Substitutions in a nanobody designed against cytochrome c

The target was cytochrome c from a Chitinophagaceae bacterium: MRFFYSIAISVVMISCNNSSGKQAGNKINPNIDAAGLYSMHCASCHKCDIDFTGPSLKGAADRWKDPELMYEFIRNPISVIQKDSYAAELQKKYKTVMIPSMLSREEIDAVLDYCNNQ

The starting nanobody, numbered sequentially along the chain, was: EVQLVESGGGLVQPGGSLRLSCAASGRTSGAKFVGWYRQAPGKGRELVAGIYVRPDRKGYADSVKGRFTISRDNAKNTLYLQMNSLRPEDTAVYYCAFFGAVLVGGQPEFKVYWGQGTLVTVSS

A model of the two together, with the target as the first chain:
């Protein structure tokens, strides 16, 4: 948990972001159709930039105290609602249960990166 | 309203197989996701396998991949879970779940419906 914050800070440091299609530390696979995945799995309940049936997806990763819980939540929201207070607050606030999105971590990263750039 | 009734649970030895069925009735046309969950004693309810209705795509928890197969018979409104190579850690109450849009008081609402569950015991 503590080491993740240190790594994330290092990745955010201004570095050689000029490499074609890559960012230092965390790579987004350019072969993933992130817009298509967003449209298929998320758009019915989420907007990238504003709250809708669910919260906006821009900045979503930063709202999770533990990034591993975010990935688990996207794939298995009911399990996480039962053990994490932030997830339970989301359910209470939006008064619905998110449909599981059985996406890979790489696919989730691509979708969230897509929404962060919208 | 949607009603779900599970069947097919029972006692089985490790390495054995069971097939669970979930009969759905009522207004099922609004389905977005249907799936199997399980809850072991003292644990939270976890997703085992599911089918996204559009597009028709299946997903599995890592702990069951290669051993469990989810399928659906739309003509019978029935969801199945074929469980092979069962292990003691698969012991749980298995629940069918329906996520979808239904009419509540004449208004469309997104709802989750659950069956009453069927017990699977894998005893070594």
């Amino acid at each position: 948990m503590r080491f993740f914050y240190s790594i994330a800070i290092s990745v955010v440091m201004i570095s050689c972001n000029n490499s074609s299609g890559k960012q230092a530390g965390n790579k987004i696979n350019p072969n993933i159709d992130a817009a298509g995945l967003y449209s298929m799995h998320c758009a019915s309940c989420h907007k990238c930039d504003i709250d809708f049936t669910g919260p906006s997806l821009k900045g979503a990763a930063d709202r999770w105290k533990d990034p591993e819980l975010m990935y688990e939540f996207i794939r298995n929201p009911i399990s996480v609602i039962q053990k994490d207070s932030y997830a339970a607050e989301l359910q209470k606030k939006y008064k619905t249960v998110m449909i599981p999105s059985m996406l890979s971590r790489e696919e989730i990263d691509a979708v969230l990166d897509y929404c962060n750039n919208q | 309203e949607v009603q779900l009734v599970e069947s097919g649970g029972g006692l089985v030895q490790p390495g054995g197989s069971l097939r669970l069925s979930c009969a759905a009735s009522g207004r099922t046309s609004g389905a977005k996701f249907v799936g199997w969950y399980r809850q072991a004693p003292g644990k939270g309810r976890e997703l085992v396998a599911g089918i996204y209705v559009r597009p028709d795509r299946k997903g599995y928890a890592d702990s069951v991949k290669g051993r469990f197969t989810i399928s659906r018979d739309n003509a019978k409104n029935t969801l199945y879970l074929q469980m092979n190579s069962l292990r003691p850690e698969d012991t749980a109450v298995y629940y069918c779940a329906f996520f979808g849009a239904v009419l509540v008081g004449g208004q469309p609402e997104f709802k989750v419906y659950w069956g009453q569950g069927t017990l699977v015991t894998v005893s070594s």

All structures were generated by computation, and effects on binding were predicted from them rather than measured.

For the first candidate, Phe33Lys + Gly59Ser, predicted binding was lower than for the starting design. Phe33 in CDR1 had rested against target Ile99 and Pro100, while Gly59 in CDR2 had only grazed target Met102. The variant could not be placed reliably, so its contacts were unknown. A charged lysine may have suited that nonpolar patch poorly, though the serine could also have contributed.

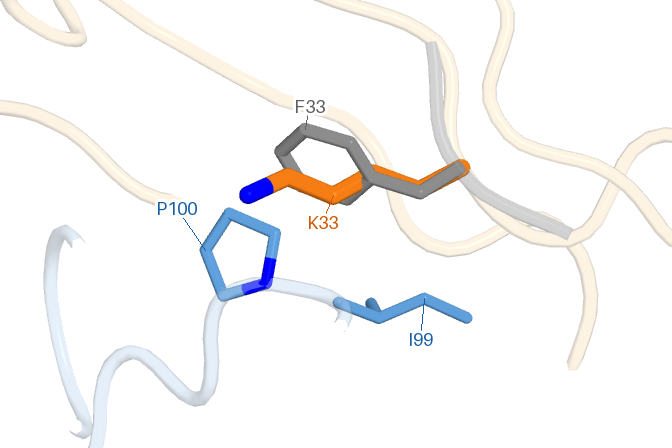
Phe33Lys near target Ile99 and Pro100, with the variant laid onto the earlier pose, the old side chain gray, the new one orange and target residues blue. Only one of the repeated predictions is pictured each time, with dashes for its possible hydrogen bonds; the discussion ignores those that don't recur across predictions.

According to the structural model, Arg57Gly + Phe110Tyr + Val112Ile left binding about the same. CDR2 lost the hydrogen bond from Arg57 to target His41. In CDR3, the ring at 110 moved from target Ile99 to Thr53, and Ile112 lay against target Ile78 and Val97, where valine had only brushed Val97. Gains and losses may have cancelled, and the starting design was retained.

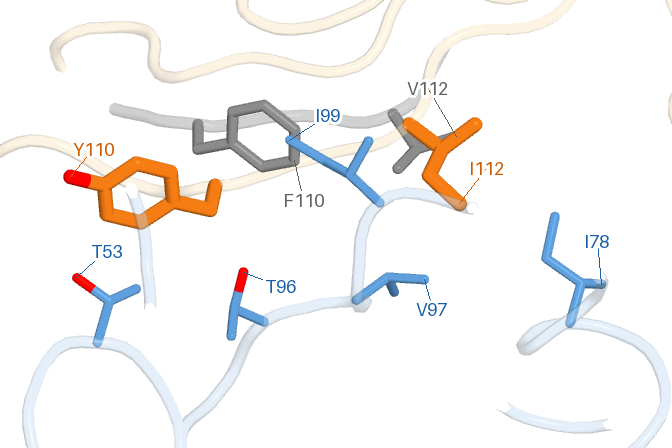
Phe110Tyr + Val112Ile with target Thr53, Ile78, Val97 and Ile99.

The Tyr52Ile + Gly59Leu + Phe110Trp variant was predicted to bind less tightly than the starting design. Tyr52 in CDR2 had contacted target Ile99, Pro100 and Met102 and hydrogen-bonded to the target backbone from Pro100 to Met102. An isoleucine side chain cannot make such bonds, and the other substitutions added bulk, but no trustworthy pose emerged to show what mattered.

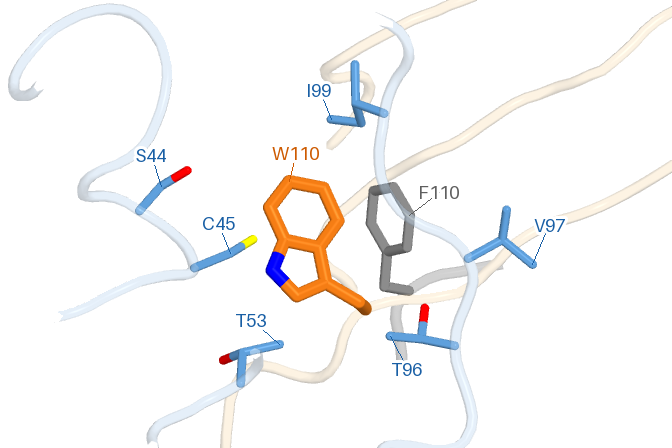
Phe110Trp with target Ser44, Cys45, Thr53, Thr96, Val97 and Ile99.

Carrying Phe110Val, the binder formed a stronger predicted interaction than the starting design, and this became the best design so far. Valine kept the contact with target Ile99, added one with Val97, and hydrogen-bonded through its backbone to target Thr96 and Val97. Binder Glu109 also settled against Thr96. The smaller side chain probably let the CDR3 main chain approach closely enough to pair with this target loop.

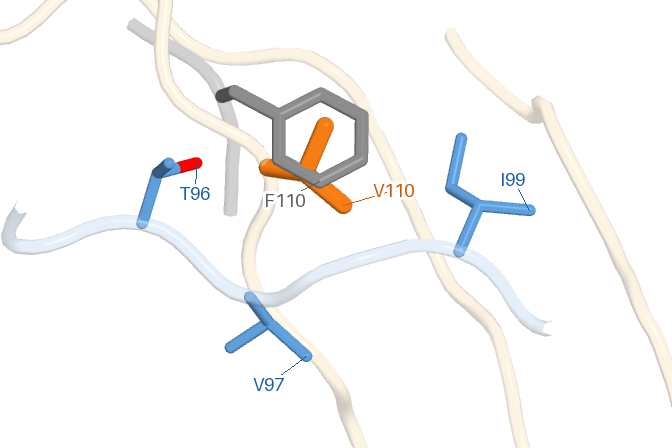
Phe110Val beside target Thr96, Val97 and Ile99.

For Phe33Met + Gly50Glu + Gly59Gln, added to the Val110 design, computed binding was lower. Methionine replaced the ring that had covered target Ile99 and Pro100, and long polar side chains replaced two CDR2 glycines at the edge of target Met102. Crowding or a buried charge was plausible, but the pose was too uncertain to tell, and the candidate was dropped.

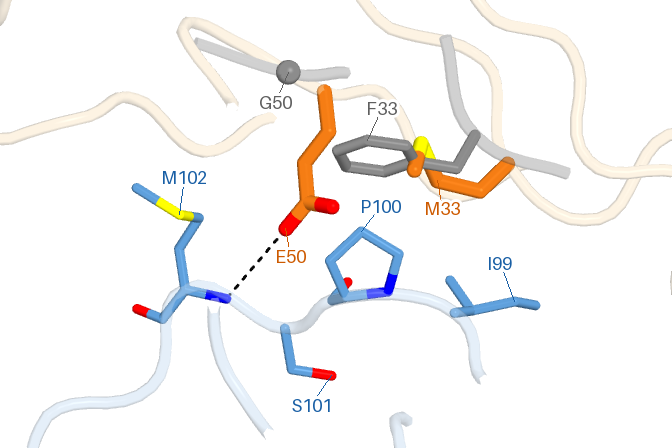
Phe33Met + Gly50Glu with target Ile99 through Met102.

In the model, Gly100Val + Ala101Gln + Gln107Arg increased binding, and all three CDR3 substitutions were carried forward. None of the old residues had made a lasting contact, nor did Val100. Gln101, however, hydrogen-bonded to target Ser44, and Arg107 lay along target Phe52 and bonded to its backbone. Binder Pro108 engaged target Phe52 and Thr53, and binder Arg57 formed a salt bridge with target Glu107. The broader footprint apparently outweighed Val110 losing its hold on target Val97, though no single substitution could be credited.

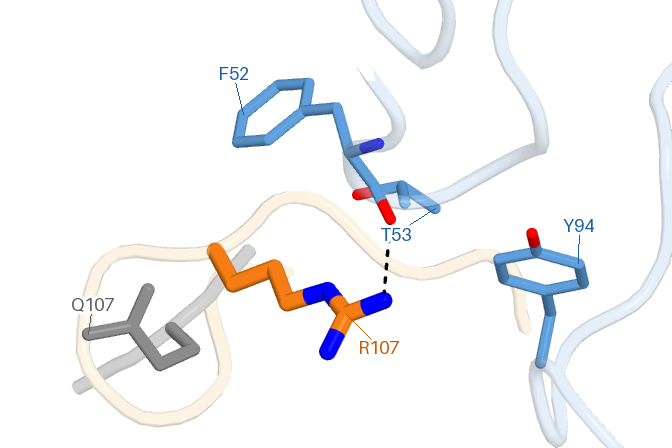
Gln107Arg near target Phe52, Thr53 and Tyr94, with the old binder laid onto the new pose.

The Gly50Thr variant was expected to bind less tightly than the best design so far and was set aside. Threonine, like glycine, scarcely reached target Met102, while the binder lost the Arg57 salt bridge to target Glu107 and the Gln101 hydrogen bond to target Ser44. A branched side chain here may have shifted how the binder sat without adding useful contact.

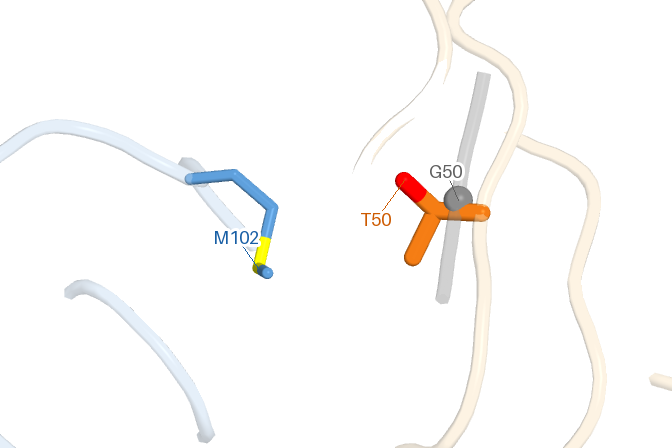
Gly50Thr next to target Met102.

With Phe33Ile + Gly50His + Pro108Arg, the modelled interaction was far weaker than that of the best design so far. Ile33 still met target Ile99 and Pro100, and His50 pressed against target Pro100 and Met102. Arg108, though, lost the proline's contact with target Phe52 and its backbone hydrogen bond to Thr53. Binder Pro55 left target Met40, and the links to target Glu107 and Ser44 broke. Extra contact at the centre seemingly came at the expense of the edges.

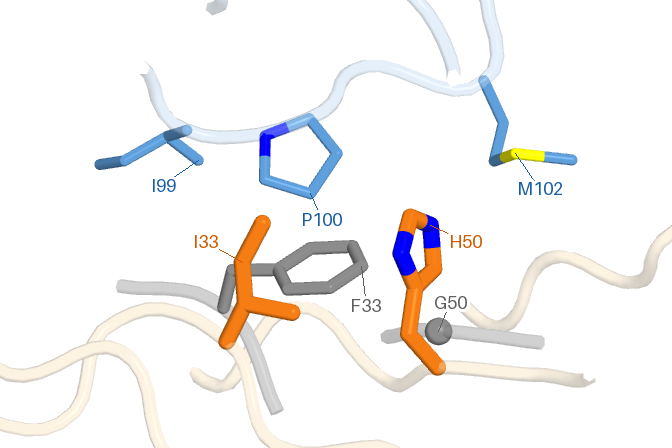
Phe33Ile + Gly50His with target Ile99, Pro100 and Met102.

For Gly59Asn + Arg107Gln, predicted binding was roughly steady, and neither substitution was kept. Asn59 made fuller contact with target Met102 than glycine had, joined by binder Tyr52 and Arg57. Gln107 stayed on target Phe52 but hydrogen-bonded to Thr53 instead of the Phe52 backbone. The salt bridge to target Glu107 disappeared, perhaps offset by the added packing around the methionine.

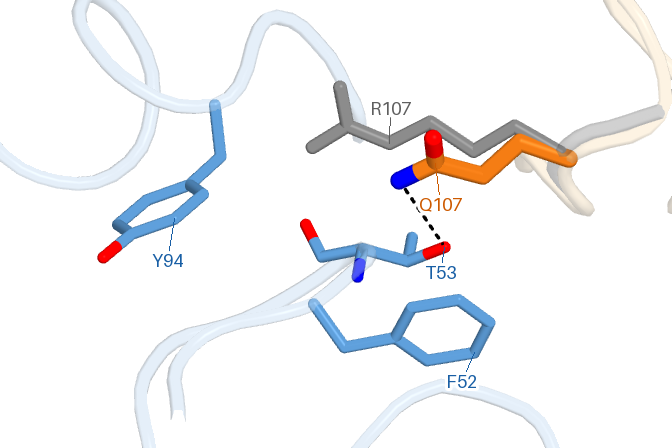
Arg107Gln with target Phe52, Thr53 and Tyr94.

According to the model, Phe99Tyr in CDR3 left binding essentially unaffected, so phenylalanine stayed. Both rings covered target Val97, Ile99 and Pro100, although tyrosine no longer reached target Ile78 and binder Gln101 lost its bond to Ser44. The shared ring appeared to do the work on this nonpolar surface, with no evident benefit from the hydroxyl.

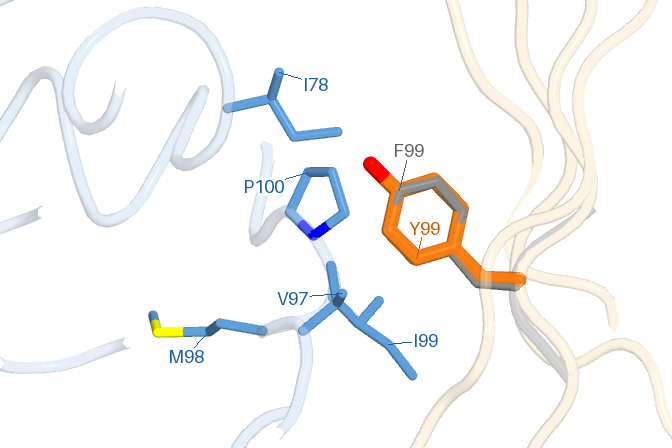
Phe99Tyr with target Ile78 and Val97 through Pro100.

The Lys32Tyr + Arg57Ser variant was computed to bind far less tightly than the best design so far. Tyr32 in CDR1 leaned on target Ile99 as lysine had. The short serine, however, replaced neither the arginine's hydrogen bond to target His41 nor its salt bridge to Glu107, and binder Gln101 also let go of Ser44. Losing these polar links together was a likely cause, but an effect of Tyr32 could not be excluded.

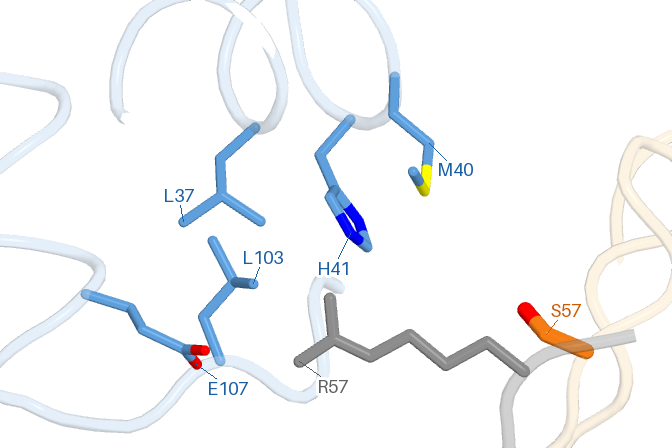
Arg57Ser with target Leu37, Met40, His41, Leu103 and Glu107.

Carrying Phe33Leu + Val110Ile, the binder made a weaker predicted interaction than the best design so far. Leu33 retained target Ile99 and Pro100, and Ile110 retained Ile99 and the backbone bond to target Thr96, so local contacts did not explain the result. The links to target Glu107 and Ser44 were lost again, suggesting that altered side-chain shapes had disturbed the wider fit.

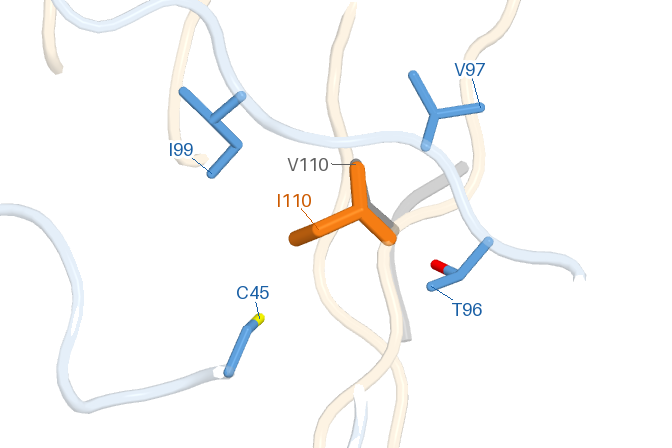
Val110Ile with target Cys45, Thr96, Val97 and Ile99.

For Phe33Trp, modelled binding held about level, and the substitution was not adopted. Tryptophan sat on target Ile99 and Pro100 just as phenylalanine had, with no changes elsewhere. The site seemed to have room for a larger aromatic ring but offered it nothing extra.

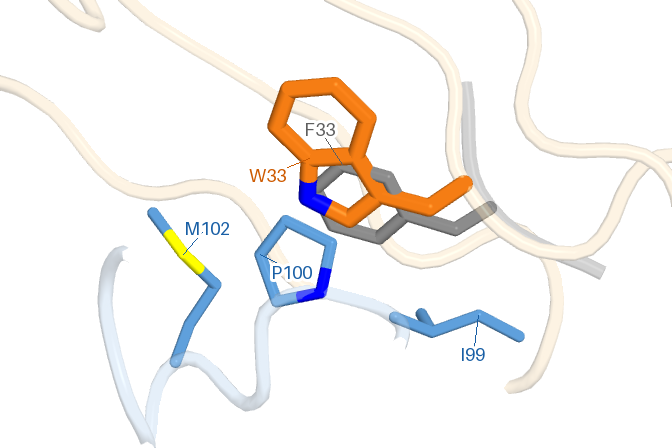
Phe33Trp beside target Ile99, Pro100 and Met102.

According to the structural model, Tyr52Val + Pro55Thr greatly increased binding, giving a new best design so far. Val52 gave up the tyrosine's hydrogen bonds to the target backbone and its contacts with His41 and Pro100, fitting against target Ser101 and Met102. Thr55 stayed on target Met40, now joined by binder Arg54, while binder Phe33 left Ile99. A compact side chain and release from proline's backbone constraint may have let CDR2 settle better, though their effects were not separated.

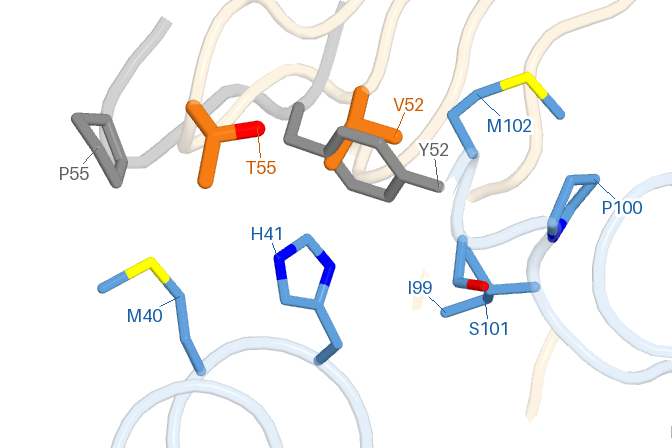
Tyr52Val + Pro55Thr with target Met40, His41 and Ile99 through Met102.

The Val52Gly + Thr55Leu + Pro108Asp variant of that design was predicted to bind less tightly and was discarded. Leu55 still met target Met40, but Gly52 only skimmed Met102. Asp108 lost the proline's hold on target Phe52 and Thr53, and binder Gln101 lost Ser44. Removing nonpolar packing at two sites probably cost more than a new bond from binder Arg107 to the target Tyr94 backbone returned.

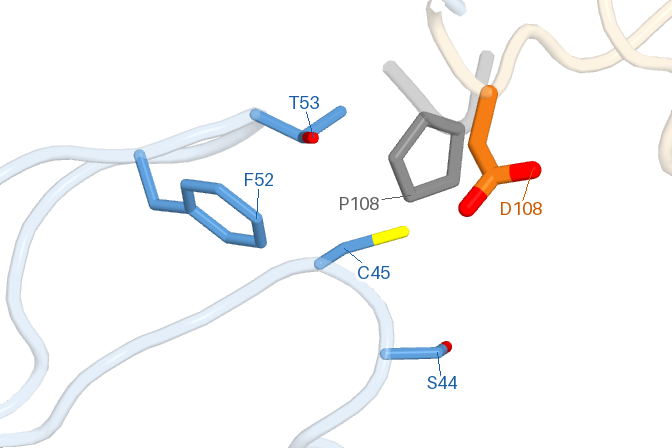
Pro108Asp with target Ser44, Cys45, Phe52 and Thr53.

With Phe33Tyr + Val52Phe, the computed interaction was weaker than that of the best design so far. The ring at 33 kept target Pro100 and exchanged Met102 for Ile99. The binder's new Phe52 made only glancing contact with target His41, Ile99 and Met102, suggesting that it could not fit where valine had. Binder Val110 regained its backbone bond to target Val97, but the links to target Glu107 and Ser44 broke.

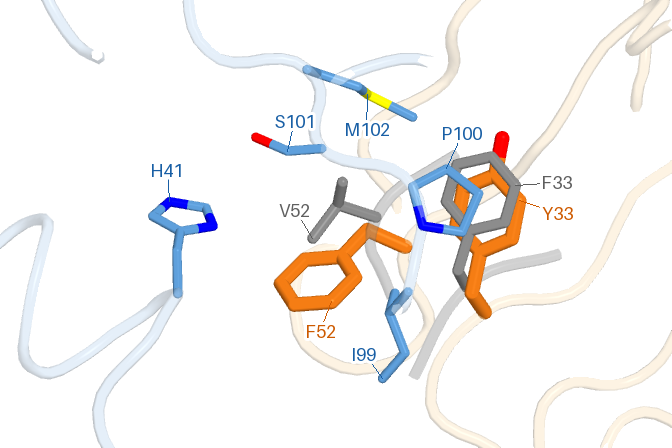
Phe33Tyr + Val52Phe with target His41 and Ile99 through Met102.

For Arg54Leu + Arg57Gly + Arg107Ser, predicted binding was lower than for the best design so far. Leu54 preserved the contact with target Met40, but Gly57 could not pair with target Glu107, and Ser107 fell short of target Phe52. Lost charge and reach plausibly explained the decline, without singling out one position.

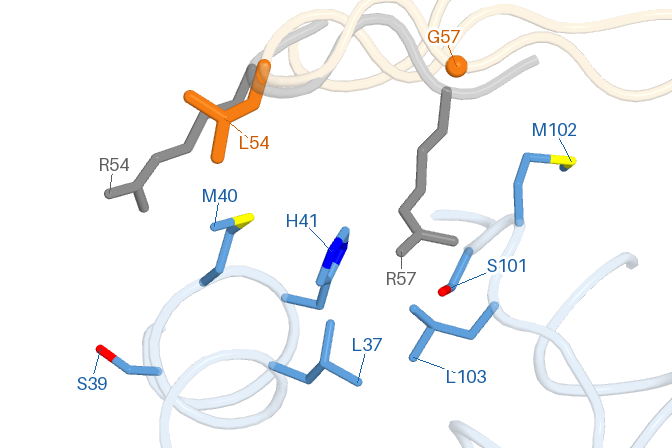
Arg54Leu + Arg57Gly with target residues including Met40, His41 and Met102.

The best design overall carried Tyr52Val + Pro55Thr + Gly100Val + Ala101Gln + Gln107Arg + Phe110Val. Its interface was modelled with confidence, and it was predicted to bind far better than the starting design.

Its sequence was: EVQLVESGGGLVQPGGSLRLSCAASGRTSGAKFVGWYRQAPGKGRELVAGIVVRTDRKGYADSVKGRFTISRDNAKNTLYLQMNSLRPEDTAVYYCAFFVQVLVGGRPEVKVYWGQGTLVTVSS

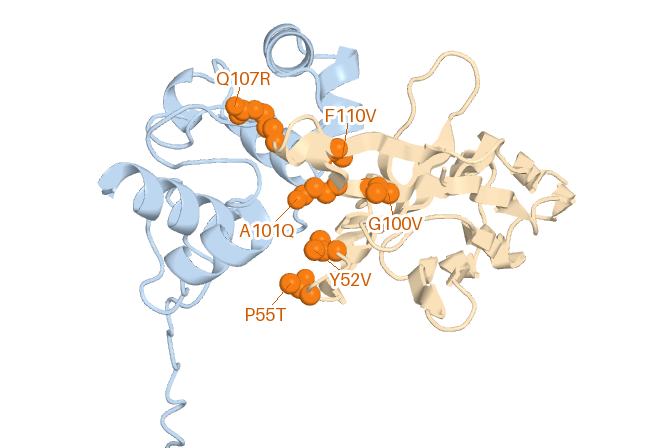
The whole final complex, with the target pale blue, the binder pale orange and side chains that differ from the start as orange spheres.

The predictions favored a nonpolar core over the target loop from Val97 to Met102 and nearby Ile78. On the binder, this meant aromatic rings at 33 and 99 and compact valines at 52 and 110, supported by Lys32, Tyr37 and Val112. Val110, whose backbone bonded to target Thr96, was the only improvement shown in isolation. Around the core, the favored binder had Arg54 and Thr55 on target Met40, a positive Arg57 opposite target Glu107, a hydrogen-bonding Gln101 at target Ser44, and Pro108 with a long side chain at 107 against target Phe52.

The predictions disfavored replacing binder Gly50. Nonaromatic residues at 33, glycine, isoleucine or phenylalanine at 52, and charged residues at 108 also fared poorly, though only in combinations. Either the salt bridge to target Glu107 or the hydrogen bond to target Ser44 could be lost without a clear net cost, but every candidate that lost both was predicted to bind more weakly.